# A nanobody against a Bacillales uracil DNA glycosylase superfamily protein

The target was a uracil DNA glycosylase superfamily protein from Bacillales.

Target sequence: MNTDDYLQHFLPYIKDLPEPNQLQRSDLIHPNFLIEKNGNLEMYFSPHNEFINSGAKLVIVGITPGWTQMKRAFQEAKQQLGEGASLDNIIKSSKLVARFAGPMRKHLIEMLDTCGVHEIFGLRSCHLLFDHACDLLHTTSVIKYPVFIKGKNYTGYSPKIEQSTLLKTYAYGAFPEELKKIKSKFLLVPLGKRVSAVISKLVENGEIPGDYCLFGFPHPSGANGHRLKQFAEAKDHLQSIVRAYSRQK

Starting nanobody, numbered sequentially along the chain: EVQLVESGGGVVQPGGSLRLSCAASGFTFGIFTMYWYRQAAGIERELIAYITKNGKTAYVDSVKGRFTISRDNSENTMYLQMNSLRAEDTGLYYCARSHYPGLDGPIPASNLQHWGQGTLVTVSS

Computed backbone of the complex, before any changes:
Amino acid sequence: MNTDDYLQHFLPYIKDLPEPNQLQRSDLIHPNFLIEKNGNLEMYFSPHNEFINSGAKLVIVGITPGWTQMKRAFQEAKQQLGEGASLDNIIKSSKLVARFAGPMRKHLIEMLDTCGVHEIFGLRSCHLLFDHACDLLHTTSVIKYPVFIKGKNYTGYSPKIEQSTLLKTYAYGAFPEELKKIKSKFLLVPLGKRVSAVISKLVENGEIPGDYCLFGFPHPSGANGHRLKQFAEAKDHLQSIVRAYSRQK
Amino acid sequence: EVQLVESGGGVVQPGGSLRLSCAASGFTFGIFTMYWYRQAAGIERELIAYITKNGKTAYVDSVKGRFTISRDNSENTMYLQMNSLRAEDTGLYYCARSHYPGLDGPIPASNLQHWGQGTLVTVSS
């Protein structure tokens, strides 16, 4: 049973959406789904961020969900609702379809496999984390909900998280509380420098444990032109953390 | 942007009743915990009641049985029904919102960021 019922609040608006193949940006970037606005920042509900995998052993953290993830989550939620799925199944299926797709997923899997993550879980490759071994994986963001600034995806820099009261309360309040709901010891993969900075501060403050954080892990986006260099520089360190995790009891 | 506007304050005799309202805009009201605080002269704001998104309520002992917090999510409005008013209930009454959805329970006033301007309740004979 889902103890967080935010999907229930938005359910009537989801029912009124066009069919999944007809969804437009204006259907979703719409007052009906607005969580909060602060200056030029607008934060919107998305069903995929209501799912928390409390048994996960690998947690991958981005800055905030983007438009593509939001659209996929709503398409799935609308389809599943039309098929009569339970609310719990809707939030889980929305998460599964929304997390990392296309070239970004490929880059992520390649880096994780090179770090030996698949081996410590007995998998032939981390691509299985998105399929048969999905119970091992939790994906999330330091800013739980999609954020847009002047109609574009927020990327962590303008404004910086620390310059926004809205963003700070999610990154330093809601995010560590979400992580406390994961009962397993886990490897934590911060994607890129901004996420690493947030997680580093949470570790310094004692809010989350730092022992198995893969600091230095590059953002897997195709837009990150420095990914290969960043990974080459961090690889030995990342591998040592993964081996340390595999040796813990 | 988040706005909270209180209304319904006034002058009332001891034993009287008032109903305060807090009109909310700029956020999805129905998914946040909402709070009433009051501030007597020369004292820090004190929590008196809160109501979660699901309608669960909590009160400080001094108002239990006399005050009732409620919300109407379709009107984006929270209410405080105050009965059997006492002189000690005199003060500015503020509504406030939790930092983010899912944050329930008592929160010190110094930790909240979204406040109304307050509405004055005066209980005097």
């Amino acid at each position: 049973m889902n103890t967080d019922d935010y999907l229930q609040h938005f359910l009537p608006y989801i029912k009124d959406l066009p069919e999944p193949n007809q969804l437009q940006r204006s259907d979703l970037i719409h007052p009906n789904f607005l969580i909060e606005k602060n200056g030029n920042l607008e934060m919107y509900f998305s069903p995929h961020n209501e799912f928390i995998n409390s048994g996960a052993k690998l947690v991958i953290v981005g800055i905030t969900p983007g438009w593509t993830q939001m659209k996929r989550a709503f398409q799935e939620a609308k389809q599943q609702l039309g098929e009569g799925a339970s609310l719990d199944n809707i939030i889980k299926s929305s998460k599964l379809v929304a997390r990392f797709a296309g070239p970004m997923r490929k880059h992520l899997i390649e880096m994780l496999d090179t770090c030996g993550v698949h081996e410590i879980f007995g998998l032939r490759s981390c691509h299985l984390l998105f399929d048969h071994a999905c119970d091992l994986l939790h994906t999330t963001s330091v800013i739980k909900y999609p954020v847009f600034i002047k109609g574009k995806n927020y990327t962590g820099y303008s404004p910086k998280i620390e310059q926004s009261t809205l963003l700070k309360t999610y990154a330093y309040g809601a995010f560590p509380e979400e992580l406390k709901k994961i009962k397993s010891k886990f490897l934590l993969v911060p994607l890129g420098k901004r996420v690493s900075a947030v997680i580093s501060k949470l570790v310094e403050n004692g809010e989350i444990p730092g022992d198995y954080c893969l600091f230095g892990f590059p953002h897997p986006s195709g837009a990150n032109g420095h990914r290969l260099k960043q990974f080459a520089e961090a690889k030995d360190h990342l591998q040592s953390i993964v081996r340390a995790y595999s040796r813990q009891k | 942007e988040v706005q909270l506007v209180e209304s319904g304050g006034g002058v009332v005799q001891p034993g009287g009743s008032l109903r305060l309202s807090c009109a909310a805009s700029g956020f999805t009201f129905g998914i946040f915990t909402m709070y009433w605080y009051r501030q007597a002269a020369g004292i820090e704001r004190e929590l008196i009641a809160y109501i979660t998104k699901n309608g669960k309520t909590a009160y400080v002992d001094s108002v239990k049985g006399r005050f009732t917090i409620s919300r109407d999510n379709s009107e984006n409005t929270m209410y405080l029904q105050m009965n059997s008013l006492r002189a000690e209930d005199t003060g500015l009454y503020y509504c406030a919102r939790s930092h983010y959805p899912g944050l329930d329970g008592p929160i010190p006033a110094s930790n909240l960021q979204h406040w109304g301007q307050g509405t004055l309740v005066t209980v005097s004979s």

All structures and binding outcomes described here were computational predictions, and none was measured.

## The binder's CDR loops at target T169 to A174, E36 and K37

The first step swapped N to D at position 54 and Y to N at position 100. Predicted binding was far weaker. The binder's N54 had only grazed target D5, whereas its Y100 had lain against target T169, Y170, G173 and A174. Losing that ring was the likelier cause, although the variant could not be placed reliably.

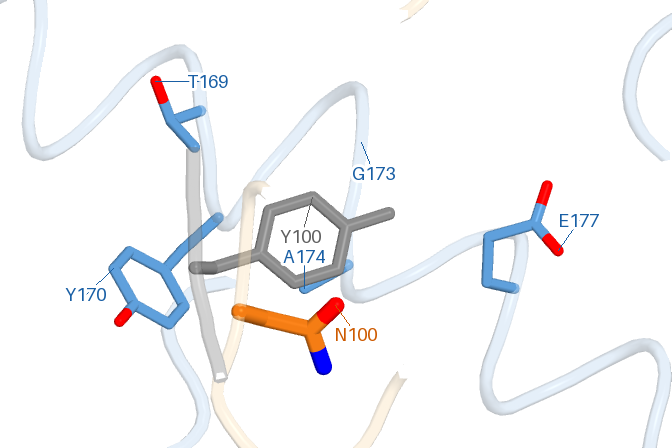
Y to N at position 100, with the old side chain gray, the new one orange, and target T169, Y170, G173, A174 and E177 blue. Each close-up shows one of several predicted models, with close polar atoms joined by dashes; only those that persist from model to model count as bonds in the text.

Again from the starting design, G to L at position 26 was paired with Y to D at position 100, and computed binding fell sharply. No dependable pose emerged. The binder's G26 had formed a backbone hydrogen bond with target K37. Leucine may have distorted that backbone, and a short, charged aspartate probably covered the target helix poorly.

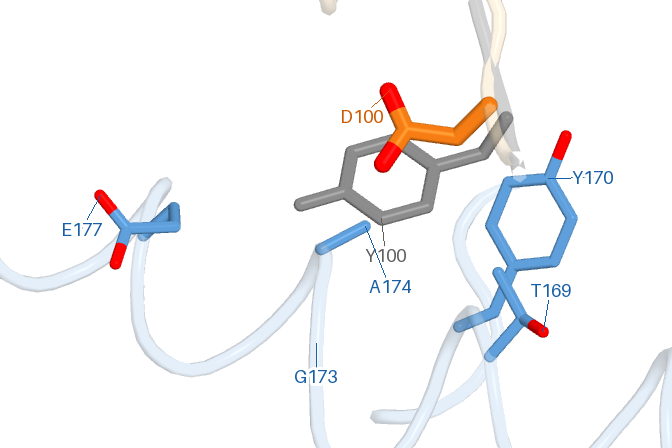
Y to D at position 100, beside target T169, Y170, G173 and A174.

Swapping G to S at position 26 and F to L at position 27 was predicted to be strongly deleterious. The binder's F27 had rested on target E36, next to the G26 backbone bond. The new pose was uncertain, but either swap could have reshaped the start of CDR1, since glycine allows backbone angles that other residues resist.

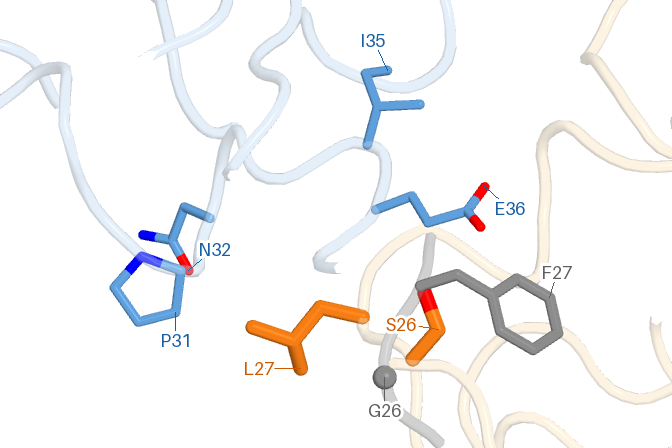
G to S at position 26 and F to L at position 27, overlaid on the earlier pose near target I35 and E36.

## The surface around target Y6, F10 and I35

The next step brought P to I at position 101 and Q to L at position 113. Computed binding went up, and this became the working design. The binder's P101 had touched target Y6 and Y170. Isoleucine kept Y6, reached target I35 and Y145, and hydrogen-bonded to Y170 through its backbone. Binder L113 merely brushed target T165, where glutamine had packed, so position 101 seemed the likelier contributor.

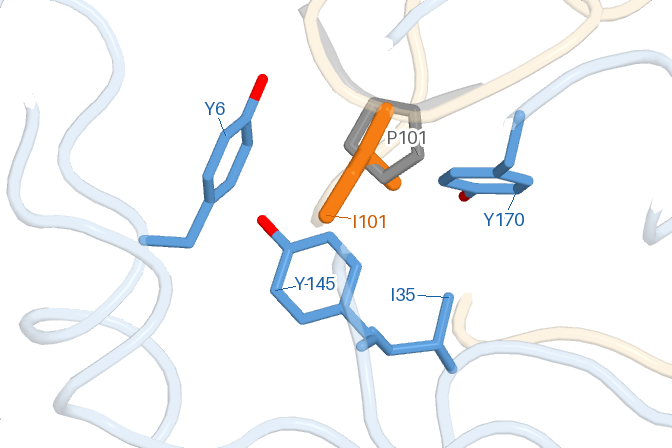
P to I at position 101, among target Y6, I35, Y145 and Y170.

With T to L at position 28 and H to N at position 99, predicted binding was stronger, and both swaps were carried forward. Binder position 28 gave up contact with target H9 and a hydrogen bond to L34, packing instead against F10 and I35 while keeping its backbone bond to I35. Leucine plausibly suited these nonpolar neighbours. Binder N99 touched target T169 as histidine had, and its share could not be separated.

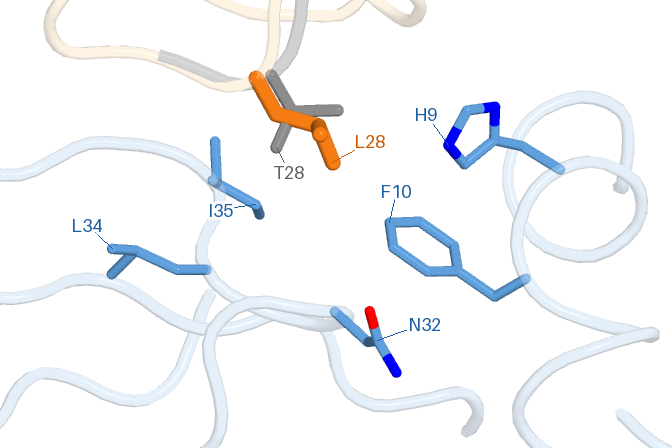
T to L at position 28, near target H9, F10, L34 and I35.

L to D at position 28, together with K to R at position 53, made the nanobody much less likely to bind, by the model. The pose shifted, and neither new residue held a stable contact. The binder's L28 packing was gone, as was the salt bridge from its K53 to target D5. Burying a carboxylate against target F10 and I35 would probably have been costly.

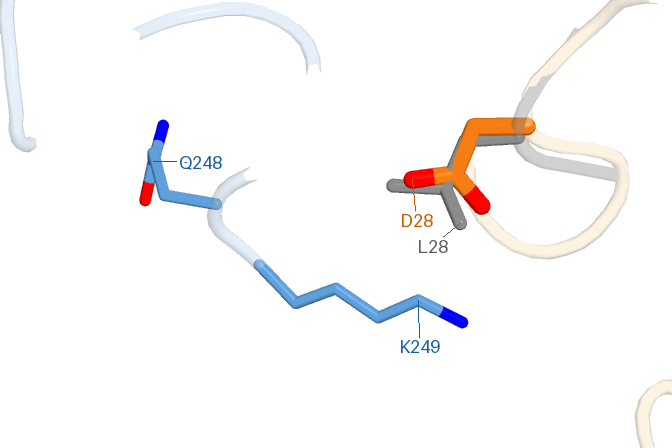
L to D at position 28, with the old binder overlaid on the new pose and target Q248 and K249 drawn.

## The binder's CDR1, CDR2 and the base of CDR3

Another step combined G to E at position 26 with R to N at position 97. Computed binding dropped far below that of the working design, and no reliable pose was found. The binder's R97 had formed a salt bridge with target E36. Removing that positive charge while adding a negative one at position 26 may have made the approach to E36 unfavorable.

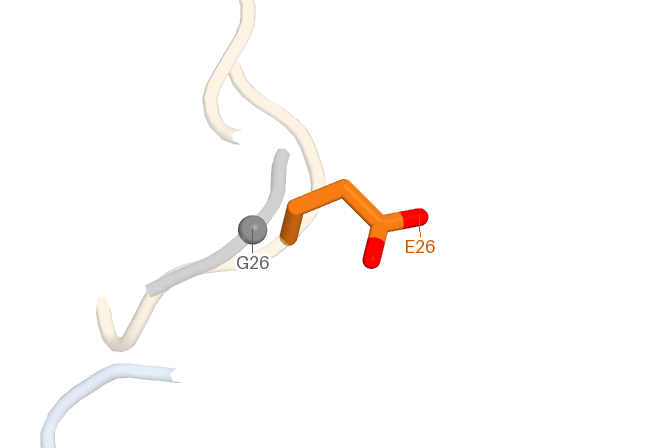
G to E at position 26, overlaid on the earlier pose, with no target residue near enough to draw.

G to A at position 30 and T to D at position 52 were predicted to be beneficial together, and both joined the working design. Neither original residue had held a lasting target contact. Afterwards, binder A30 just grazed target H9 and binder D52 still had none, so the contacts did not explain the gain.

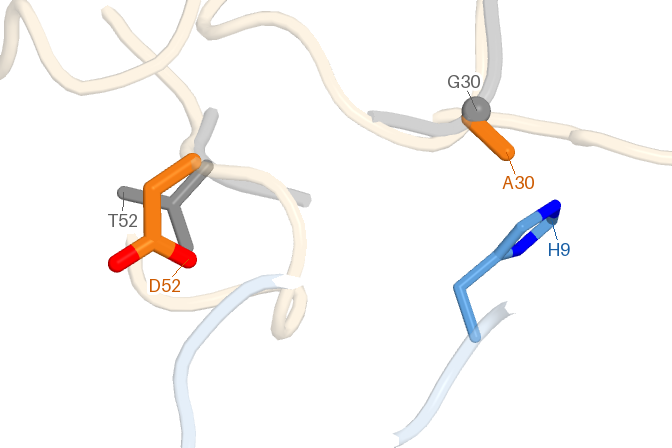
G to A at position 30 and T to D at position 52, with target H9.

## The target helix at Y170 and the strand at I35

After Y to R at position 100 and I to L at position 101, predicted binding was weaker. Arginine covered the same target residues as tyrosine and added hydrogen bonds to the backbone of T169 and G173, while leucine reproduced isoleucine's contacts. Elsewhere, however, binder I31 lost target I35 and binder N99 lost target T169. The new bonds may have come at the expense of the wider fit.

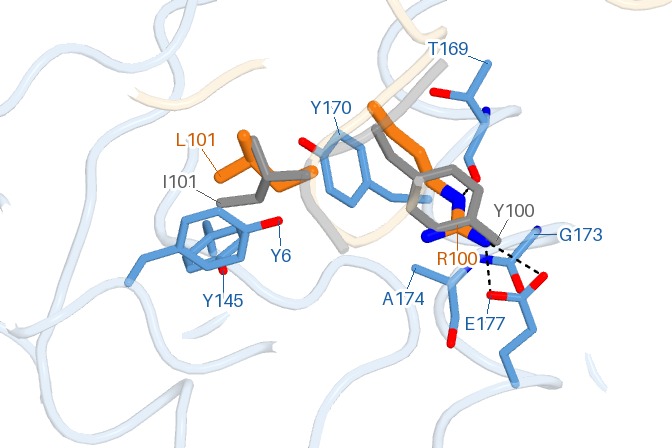
Y to R at position 100 and I to L at position 101, near target Y6, Y145, T169, Y170 and G173.

Pairing G to Y at position 26 with F to N at position 32 sent computed binding steeply down. Tyrosine only skimmed target E36 and K37, as glycine did in the working design. The binder's F32 had packed against target I35, but asparagine did not, and binder I31 lost I35 too. Uncovering this hydrophobic residue probably outweighed a new contact between binder L113 and target T165.

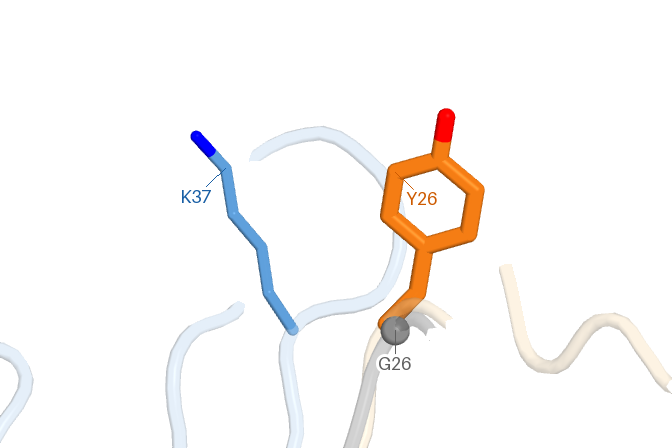
G to Y at position 26, beside target K37.

L to M at position 28 with Y to F at position 100 was predicted to be neutral, leaving the working design unchanged. Methionine kept leucine's contacts and extended to target F33 and L34. Phenylalanine stayed on the target helix but lost T169. A gain at one site may have offset a loss at the other.

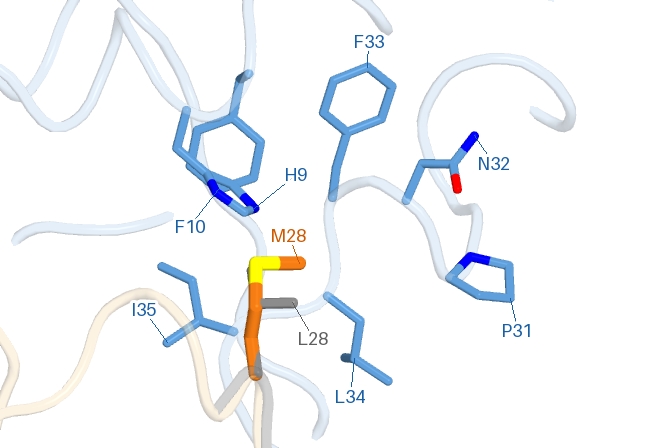
L to M at position 28, near target F10, F33, L34 and I35.

## Around target D5 and Y6, and the neighbouring surfaces

The following step swapped K to F at position 53 and N to T at position 99, and computed binding went down. Phenylalanine kept lysine's contacts with target D5 and Y6 and added D4, although it offered no charge to those acidic residues. Binder T99 still touched target T169, but binder Y100 no longer did. Either swap could have been responsible.

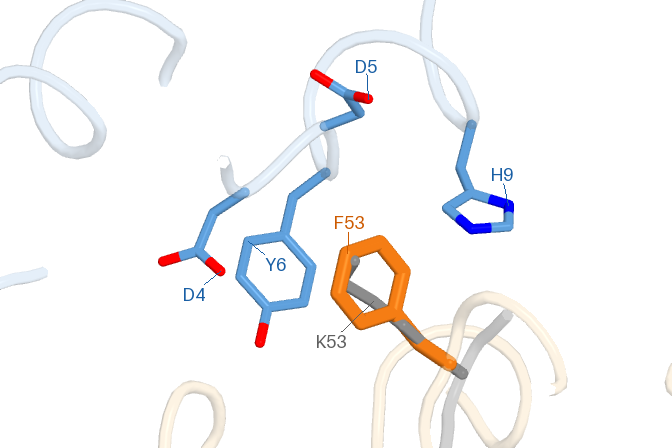
K to F at position 53, near target D4, D5, Y6 and H9.

K to Y at position 53 and N to R at position 54 left predicted binding about the same, and neither was kept. Like lysine, tyrosine lay against target D5 and Y6, and it added a hydrogen bond to the D5 backbone. Binder position 54 had no steady contact before or after. Lysine thus appeared replaceable, although R54 may have made up for its charge.

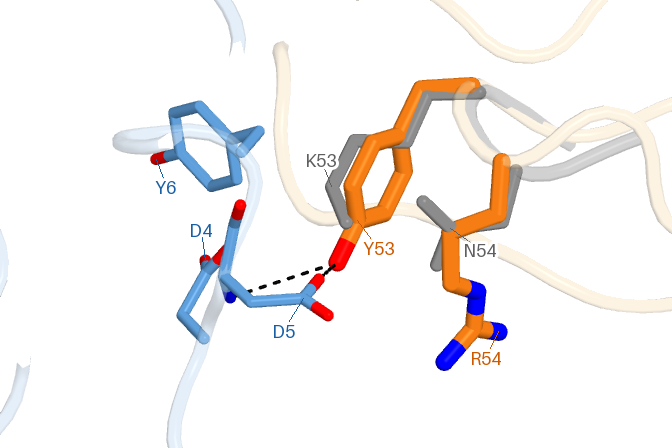
K to Y at position 53 and N to R at position 54, with target D4, D5 and Y6.

With F to L at position 27 and G to S at position 102, the model judged binding far less likely. Binder L27 lost target E36 and only brushed I35. The backbone hydrogen bond from binder G102 to target Y6 also disappeared, although binder I101 gained one. The tip of CDR3 may have needed glycine, but the same swap at position 27 had also been part of an earlier large loss.

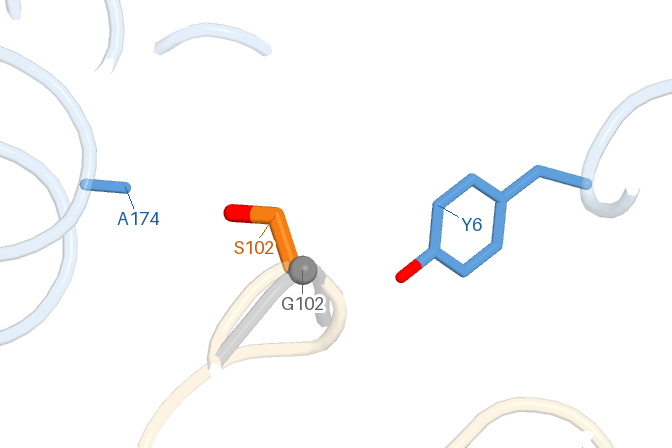
G to S at position 102, near target Y6 and A174.

K to R at position 53 and Y to F at position 100 were together predicted to be deleterious. Arginine retained target D5 and Y6 and added a hydrogen bond to Y6, while phenylalanine again lost target T169. This hinted that the binder's tyrosine hydroxyl was useful, though a cost from arginine could not be excluded.

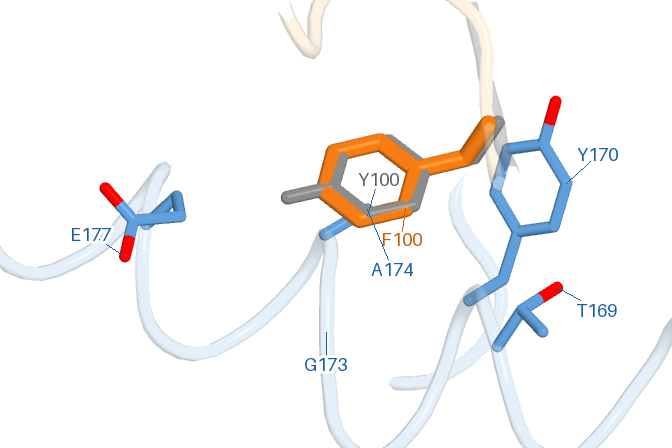
Y to F at position 100, beside target T169, Y170, G173 and A174.

Swapping L to R at position 28 and I to P at position 101 lowered computed binding. Arginine kept leucine's contacts, presumably using its long aliphatic stem, and added hydrogen bonds to the backbone of target P31, N32 and L34. Proline surrendered target I35, Y145 and the backbone bond to Y170, which fitted the earlier inference in favor of isoleucine.

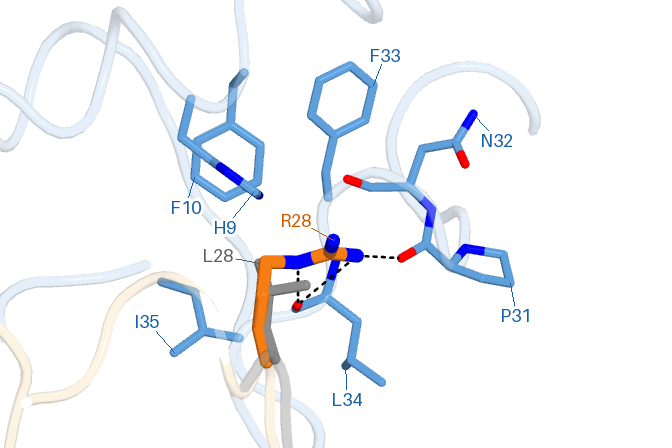
L to R at position 28, near target F10, P31, N32, L34 and I35.

I to F at position 101 came with G to L at position 102, and predicted binding was much weaker. Phenylalanine still reached target Y6, I35 and Y145, but its backbone bond moved from Y170 to Y6. Leucine touched target Y6, K144 and Y145 but lacked glycine's backbone bond, and binder I31 lost Y6. The added bulk probably disturbed how the loops shared this surface.

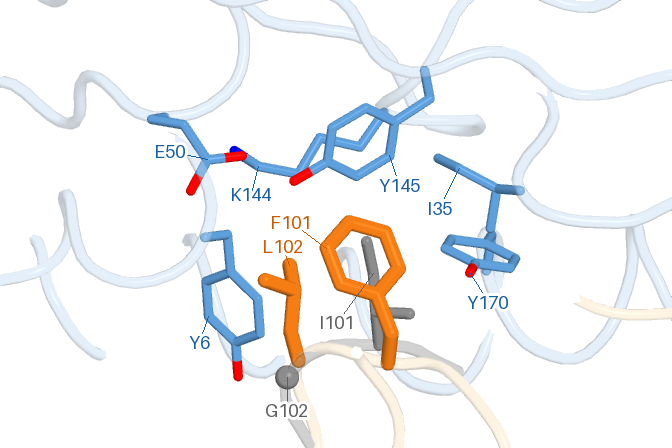
I to F at position 101 and G to L at position 102, among target Y6, I35, K144, Y145 and Y170.

## The interface as a whole

The best design carried L28, A30, D52, N99, I101 and L113, and its predicted binding was far stronger than that of the starting nanobody.

Its sequence: EVQLVESGGGVVQPGGSLRLSCAASGFLFAIFTMYWYRQAAGIERELIAYIDKNGKTAYVDSVKGRFTISRDNSENTMYLQMNSLRAEDTGLYYCARSNYIGLDGPIPASNLLHWGQGTLVTVSS

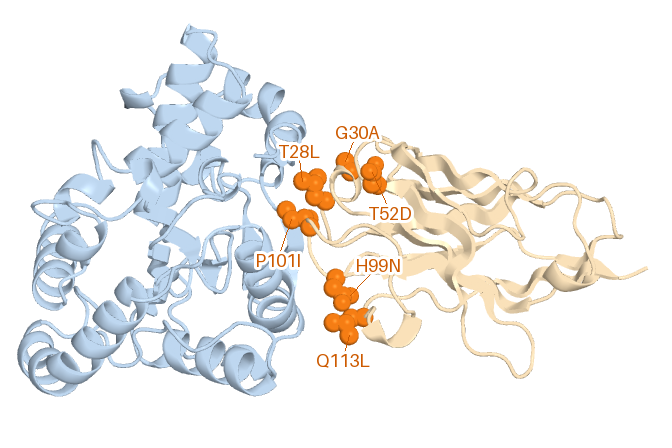
The whole final complex, with the target pale blue, the binder pale orange and side chains that differ from the start as orange spheres.

The predictions favored hydrophobic cover over target Y6, F10 and I35, supplied by the binder's L28, I31, F32 and I101. Position 28 suited a long nonpolar side chain, and position 101 suited isoleucine. On the target helix from T169 to A174, the preferred binder residue was Y100, with N99 beside it. The polar anchors were the binder's R97 salt bridge to target E36 and backbone bonds from binder positions 28, 101 and 102 to target I35, Y170 and Y6, respectively. Near target D5, binder K53 served, as did Y53 paired with R54.

The predictions also favored keeping the binder's G26, F27 and G102, and avoiding aspartate at position 28, small polar residues at 32 and 100, and extra bulk at 101 and 102. Because swaps always came in pairs, each preference remained an inference. Added contacts alone were a poor guide, particularly when neighbouring residues lost theirs.